# Fitting a helical minibinder to a halobacterial dCTP deaminase

A surface that mixes acidic side chains, neutral polar groups and exposed hydrophobic patches poses a problem of balance. A binder has to cover the nonpolar parts while repaying every polar group it strips of water. Our site, formed by strands and loops of deoxycytidine triphosphate deaminase from Halobacteria, is such a surface.

Target sequence: MLLETVSWTEMSATNPLAEVVDNLVYEPVQVHEHGIDLTVSAVYEVAGPGRLDFGGDELEDADLEPVATELRNPDDEYGWWDLEGGQYVLQHNEFLTDPAEPIRLQPRNELLARGGSHPSLMVASHLPLIPLSVADGGLRLKENARVSTLVSPPDGSSQHGSAHPPDS

Starting binder, 63 residues: MLSAAQRENQYKVLKGSLRRAVRWYRKHGDEDEFIRKVRRISAYYSQFGAEDVAELLEFNFNQ

The two are predicted to dock like this:
């Protein structure tokens, strides 16, 4: 029995971000040293336009319609969204539980590599519904697929510390 | 206001969310934290009433 194997199992269960992220689908796979992977619970099409103004008095939400999943095999528990190229809206399973600082949310490389994308953004009180772009070739996306990562902040240091005198 | 289709989809998500909270509680046994998790879920899905949440919790505990 390798000590490293035991340490990995225990370490994969701990990350400070786990204190502020709730409703994980499967913690041992989602929680890792560099962040927490978030999962898709729903995909929507935009069925009608929203409205955005300068002052906020004329805001209207867009009309969203859920995209249905389909089972690949009749006996499967989880279905797939078989998405054509276009624009969608993504909802996560997980919640934020009042983090002390905003957290960077970004798409997983595995999503990007397969022609899906969403904006990177700072999130705080709640995870917003976010746009999901699908390349012209389409994307097959499974219920509860890990699509995003909440990224652990750097070790206390300012990211712009590289501005000091060492030549680069 | 959500459409009828969106409300049904959100109810499915609420059910899953509460199932995971119950599963967490069975693993950890921390009742105070469980109550906080349920309150958080209920507040997030505020379009559903306390009776819906209570019914879904009862269902999940009886599995």
């Amino acid at each position: 029995m390798l000590l490293e194997t035991v340490s990995w199992t225990e370490m994969s269960a701990t990350n400070p971000l786990a204190e502020v992220v709730d409703n994980l689908v499967y913690e041992p796979v989602q929680v890792h040293e560099h962040g927490i992977d978030l999962t898709v619970s729903a995909v929507y099409e935009v069925a009608g336009p929203g409205r955005l103004d300068f002052g906020g008095d004329e805001l209207e939400d867009a009309d969203l319609e859920p995209v249905a999943t389909e089972l690949r095999n009749p006996d499967d528990e989880y279905g797939w969204w078989d998405l054509e190229g276009g624009q969608y809206v993504l909802q996560h399973n997980e919640f934020l539980t009042d983090p002390a600082e905003p957290i960077r949310l970004q798409p997983r490389n595995e999503l990007l590599a397969r022609g899906g994308s969403h904006p990177s953004l700072m999130v705080a009180s709640h995870l917003p519904l976010i746009p999901l772009s699908v390349a012209d070739g389409g994307l097959r996306l499974k219920e509860n697929a890990r699509v995003s990562t909440l990224v652990s902040p750097p070790d206390g240091s300012s990211q712009h510390g590289s501005a000091h005198p060492p030549d680069s | 206001m959500l459409s009828a289709a969106q409300r049904e989809n959100q109810y499915k998500v609420l059910k899953g969310s509460l199932r995971r909270a119950v599963r967490w509680y069975r693993k950890h046994g921390d009742e105070d934290e469980f109550i906080r998790k349920v309150r958080r879920i209920s507040a997030y899905y505020s379009q559903f009433g306390a009776e819906d949440v209570a019914e879904l919790l009862e269902f999940n505990f009886n599995q």

Every structure and binding outcome here is a computational prediction, and none comes from an assay. Each variant is built on the best design so far, the incumbent, and compared with it. Substituted positions always belong to the binder.

## Helix 1 and the aromatic contact of helix 2

We begin with A to R at position 5 and R to D at position 20. A5 rests on target P66, while R20 hydrogen-bonds to target N23 and N93 and lies against V25. The pair probably impairs binding. The variant cannot be placed reliably, so its contacts are unknown. Aspartate plausibly lacks the reach and hydrogen-bond donors of R20, although position 5 may also contribute.

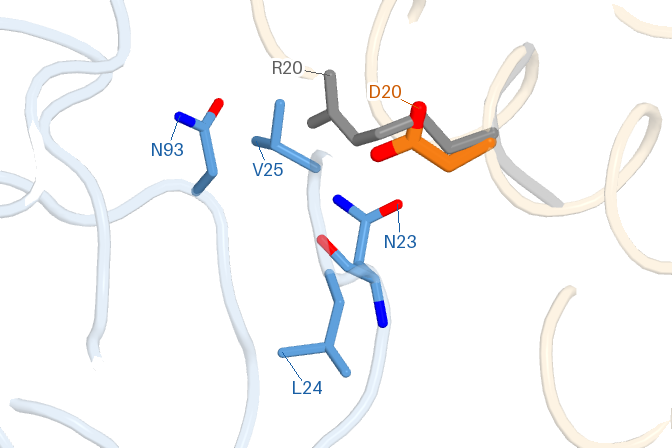
R to D at position 20, overlaid on the earlier pose near target N23, V25 and N93, with the old side chain gray, the new one orange and target residues blue. Here and below, any dashes link polar atoms that lie close in one sampled model; the text follows the consensus of the predictions, so the two can differ.

Next come K to N at position 12 and S to R at position 17. K12 forms a salt bridge with target E143, and S17 a hydrogen bond with target N23. The predicted effect on binding is negative, and no dependable pose emerges. Asparagine gives up the charge that pairs with E143, and arginine may be too large for the space serine occupies.

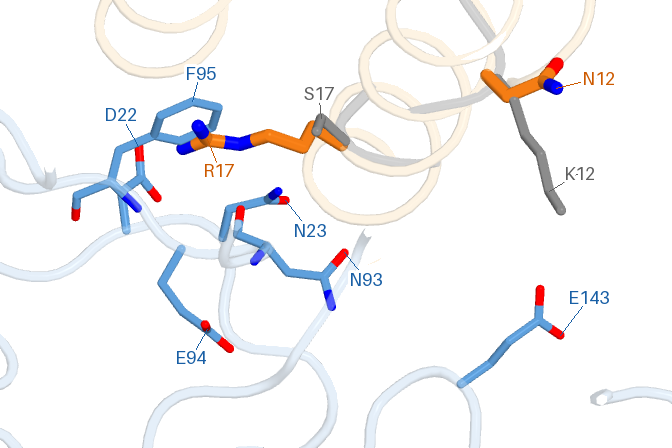
K to N at position 12 and S to R at position 17, overlaid on the earlier pose near target N23, F95 and E143.

On helix 2, consider Y to H at position 44, where the tyrosine leans on target F95. When this substitution is modeled, the complex is stabilized, and the variant becomes the incumbent. H44 still touches F95, while close packing against target D22 passes from binder K37 to R40. The smaller ring may fit more comfortably, but the contacts do not clearly explain the gain.

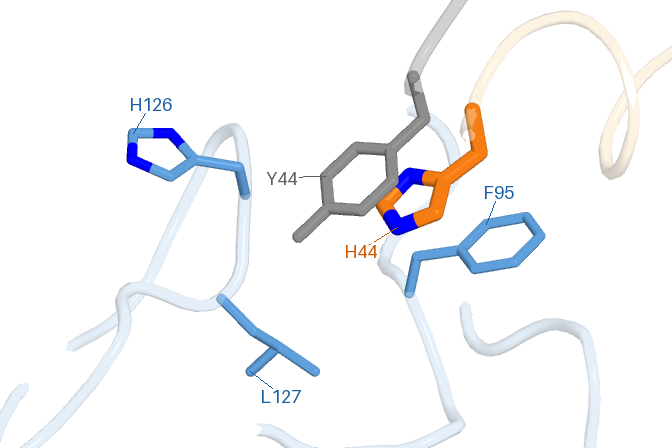
Y to H at position 44, with target F95, H126 and L127.

Now take V to Y at position 13 and R to F at position 20. V13 sits against target S41; R20 touches target V25 and hydrogen-bonds to N93. Predicted affinity goes down sharply, and the binder's placement is uncertain. Phenylalanine has no side-chain donor for N93, and tyrosine may crowd S41, so either could be responsible.

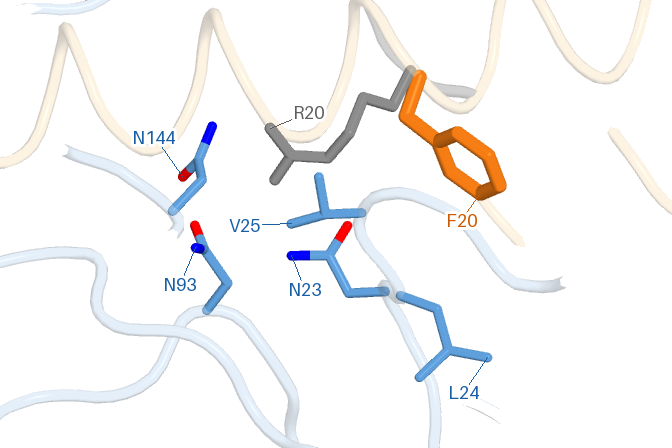
R to F at position 20, overlaid on the earlier pose near target N23, V25 and N93.

## Along the face of helix 1

The next variant combines Q to M at position 6, Q to Y at position 10 and R to H at position 23. In the incumbent, Q6 contacts target P66, Q10 hydrogen-bonds to target Y44 and Q91, and R23 pairs with target E77. Engagement with the target likely fades, with no trustworthy pose to inspect. Replacing the Q10 amide or the R23 charge could cost polar contacts, and the methionine's share is unknown.

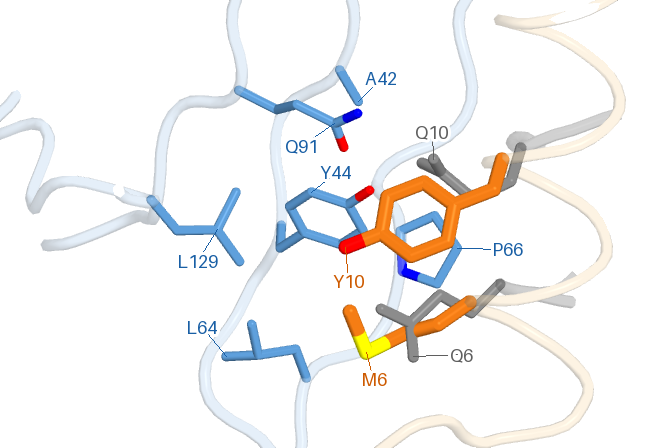
Q to M at position 6 and Q to Y at position 10, with target Y44, L64, P66 and Q91.

Here we evaluate R to P at position 19 with R to N at position 23, where both arginines form salt bridges with target E77. The result is predicted to be a much looser binder than the incumbent, and its position on the target is unresolved. Neither replacement is positively charged. Proline also lacks the backbone NH needed within a helix, so helix 1 itself may be distorted.

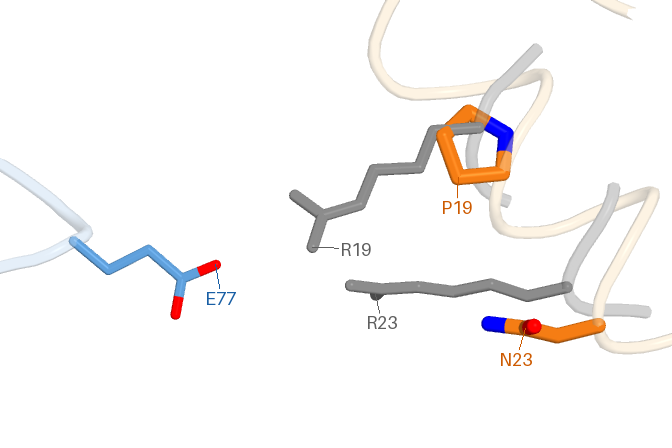
R to P at position 19 and R to N at position 23, with target E77.

Another pairing is Q to E at position 6 and S to Q at position 17. Q6 lies against target P66, and S17 hydrogen-bonds to target N23. These substitutions probably impair binding severely, and no credible arrangement of the complex is found. A carboxylate may be unwelcome beside a nonpolar patch, and glutamine may overfill position 17.

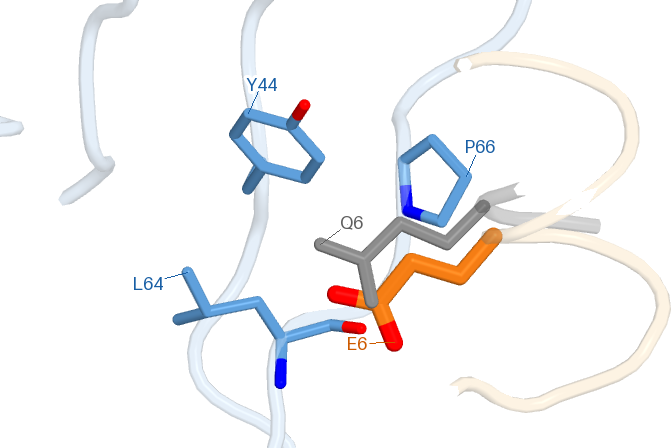
Q to E at position 6, with target Y44, L64 and P66.

We turn to V to L at position 13 and S to A at position 17, where the old residues meet target S41 and N23 respectively. The computed effect on binding is positive, and both substitutions join the incumbent. L13 keeps the S41 contact, and A17 hydrogen-bonds to N23 through its backbone. Binder R20 regains its hydrogen bond to N23 and packs against both target asparagines, while R40 loses its packing on target D22. Leucine may fill its space better, or alanine, which favors helices, may allow a close approach; the pair does not separate these ideas.

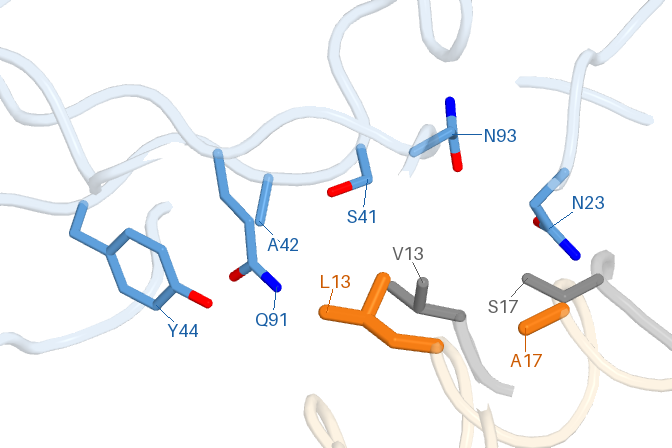
V to L at position 13 and S to A at position 17, with target N23, S41 and N93.

The following variant carries Q to V at position 6, N to V at position 9 and A to V at position 21. Q6 currently hydrogen-bonds to the backbone of target L64, N9 hydrogen-bonds to target Y44 and touches P66, and A21 only grazes target N23. In the model the complex is stabilized, so the valines are carried forward. V6 packs against target Y44 and V9 against P66, while V21 has no lasting contact. The A17 hydrogen bond and R20's packing on the asparagines are lost. Covering the nonpolar patch may outweigh the surrendered polar contacts, though no single valine can take the credit.

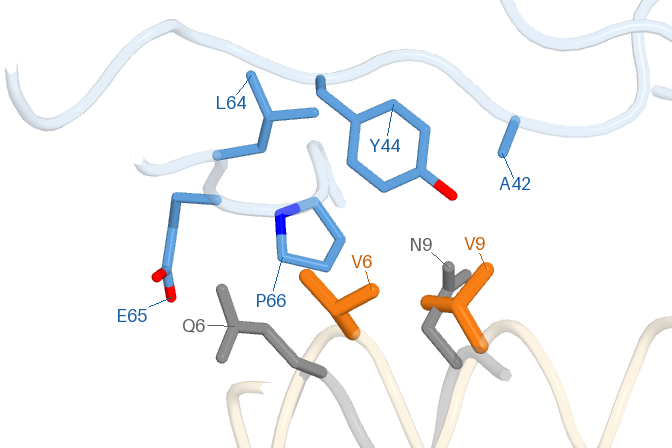
Q to V at position 6 and N to V at position 9, with target Y44, L64 and P66.

At the same end of the helix, we try A to R at position 5 and Q to E at position 10. A5 touches target P66, and Q10 hydrogen-bonds to target Y44 and Q91. Predicted affinity goes down. R5 gains a salt bridge with target E65 and a hydrogen bond to the P66 backbone, but E10 hardly reaches its partners and V6 loses its contact with target Y44. Glutamate lacks glutamine's amide donor, and an exposed salt bridge apparently does not make up for the losses.

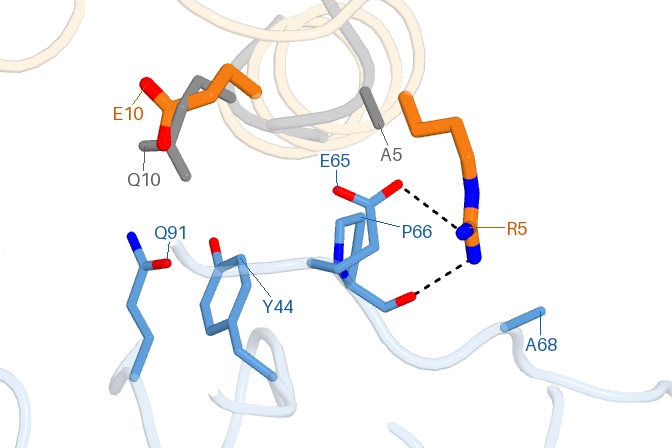
A to R at position 5 and Q to E at position 10, with target Y44, E65, P66 and Q91.

## The acidic and asparagine-bearing loops

Next are R to N at position 19 and R to Y at position 40. R19 pairs with target E77, while R40 pairs with target D22 and rests on T97. This variant's engagement with the target likely weakens. Y40 retains only the T97 contact, and N19 has no consistent partner. Leaving these carboxylates with less positive charge nearby is the probable cost.

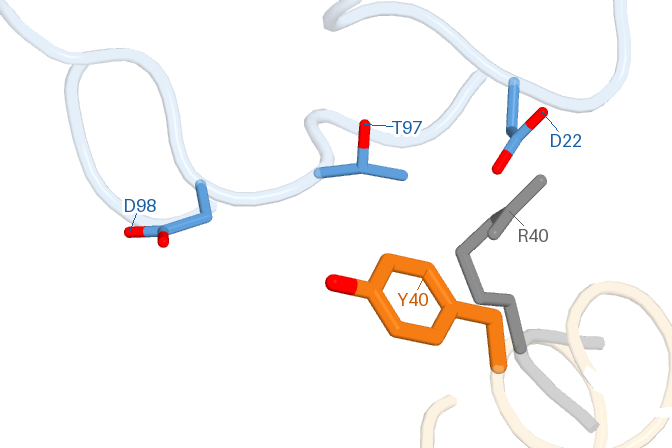
R to Y at position 40, with target D22, T97 and D98.

We now evaluate M to V at position 1 with R to N at position 20. M1 has no stable target contact, whereas R20 hydrogen-bonds to target N23 and N93 and touches V25. The variant is expected to bind far more loosely than the incumbent. The pose shifts, N20 keeps only the bond to N23, and binder R19 parts from target E77. Since V1 also stays clear of the target, the shortened side chain at position 20 is the likelier cause.

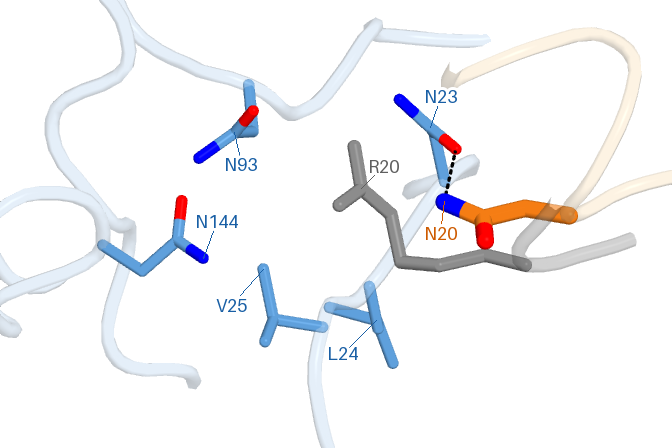
R to N at position 20, with target N23, V25 and N93.

Then come A to Y at position 17, R to K at position 20 and H to Q at position 44. A17 just brushes target N23, R20 spans target N23, N93 and V25, and H44 meets target F95. Together they probably impair binding greatly. Y17 hydrogen-bonds to target D22 and contacts N23 and F95, Q44 stays on F95, and V6 gains target L64. However, K20 holds only N23, and the binder's K12 and R19 salt bridges disappear. Lysine may be unable to bridge the asparagines as arginine's broad guanidinium group does, and the tyrosine may push the helix out of place.

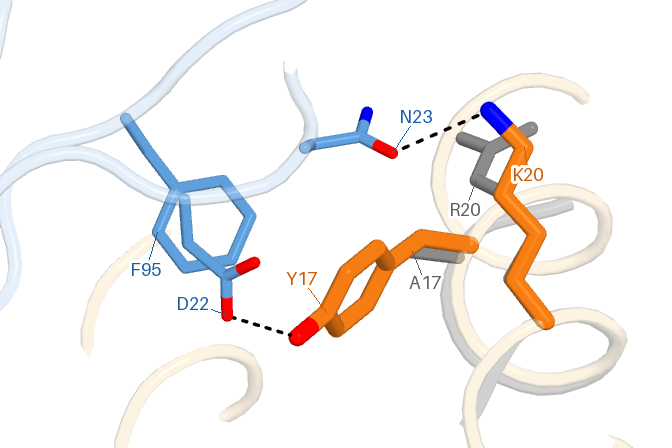
A to Y at position 17 and R to K at position 20, with the old binder overlaid on the new pose near target D22, N23 and F95.

## Outer positions and the central contacts

On helix 3, N to A at position 62 replaces a residue with no persistent target contact. The predicted effect on binding is essentially neutral, and the incumbent stands. A62 is equally remote, which probably explains the indifference, although binder V6 picks up a contact with target L64.

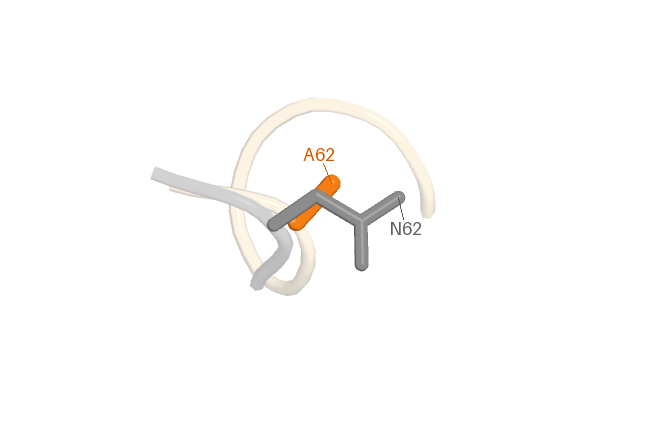
N to A at position 62, with no target residue near enough to draw.

I to L at position 35 alters a helix 2 residue that likewise makes no regular contact with the target. When it is modeled, the complex is about as stable as before, and the substitution is not kept. L35 also stays off the interface, and the similar side chain presumably leaves the fold undisturbed.

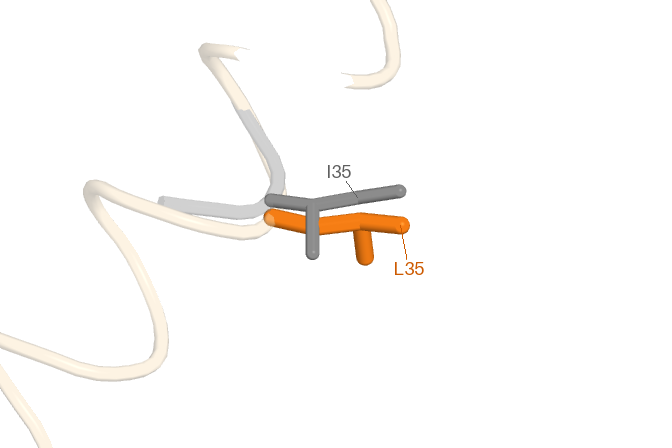
I to L at position 35, with no target residue near enough to draw.

Now consider I to V at position 41 and Q to I at position 47. I41 lies against target F95, while Q47, in a loop, has no steady partner on the target. Predicted affinity goes up, making this the incumbent. V41 maintains the F95 contact and I47 remains off the interface. Binder A17 recovers its backbone hydrogen bond to target N23, and R20 its packing against N93. The smaller valine may let helix 1 settle closer, but an indirect effect of I47 cannot be excluded.

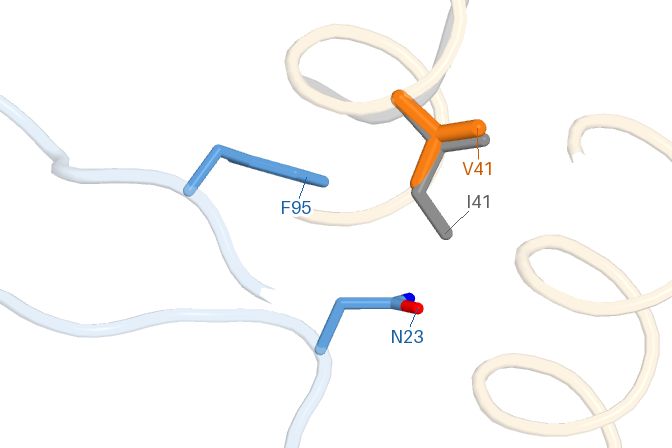
I to V at position 41, with target N23 and F95.

Back on helix 1, we examine L to T at position 13 and A to E at position 17. L13 contacts target S41, and the A17 backbone bonds to target N23. Engagement likely falls off steeply, and the binder cannot be positioned with any certainty. Threonine offers less nonpolar surface than leucine, while glutamate brings bulk and charge to a seemingly cramped spot.

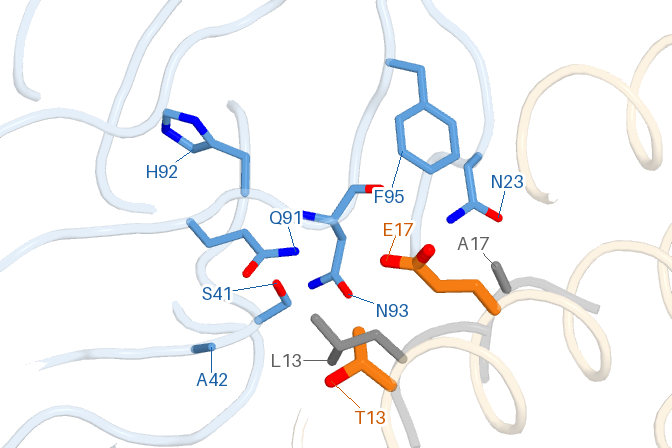
L to T at position 13 and A to E at position 17, with target N23, S41, N93 and F95.

We also evaluate R to K at position 19, where the arginine forms a salt bridge with target E77. The variant is predicted to bind about as tightly as the incumbent, which is retained. K19 makes the same salt bridge, suggesting that either long, positive side chain serves here.

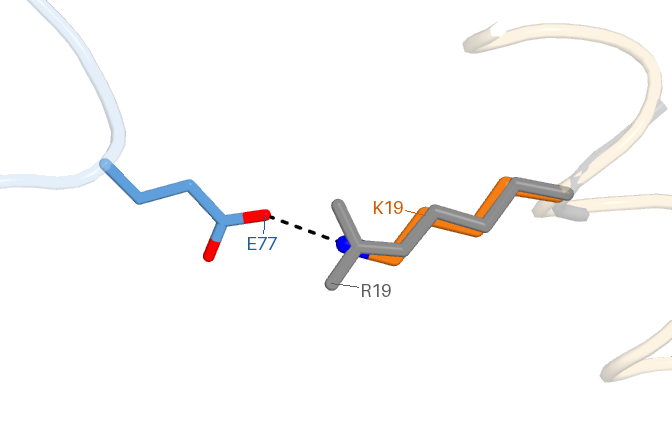
R to K at position 19, with target E77.

## The whole interface

The best design overall carries V6, V9, L13, A17, V21, V41, H44 and I47. It is predicted to bind far better than the starting design, and its interface is modeled with confidence.

Final sequence: MLSAAVREVQYKLLKGALRRVVRWYRKHGDEDEFIRKVRRVSAHYSIFGAEDVAELLEFNFNQ

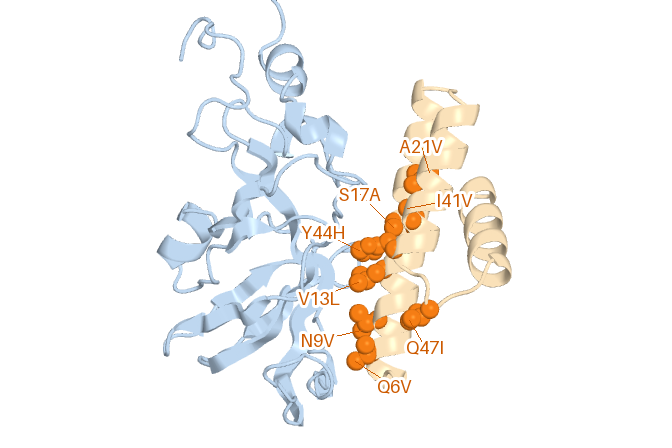
The final complex, with the target pale blue, the binder pale orange and side chains that differ from the start as orange spheres.

The predictions favor compact nonpolar side chains at binder positions 5, 6 and 9, covering target Y44, L64 and P66, beside a glutamine at position 10 that hydrogen-bonds to target Y44 and Q91. Farther along helix 1, they favor leucine at 13 against target S41, a small residue at 17 beside N23, and arginine at 20 to span N23, N93 and V25. Target F95 is best served among these designs by binder V41 and H44. Around these contacts, positive side chains meet the target's acids: binder K12 with E143, arginine or lysine at 19 with E77, and K37 and R40 with D22.

The predictions disfavor variants that enlarge position 17, replace R20 or Q10, remove those positive charges, or put proline within helix 1. Most of these changes appear only in combination, so their individual costs remain inferences. Added contacts are expected to help only when the existing polar network can stay largely in place.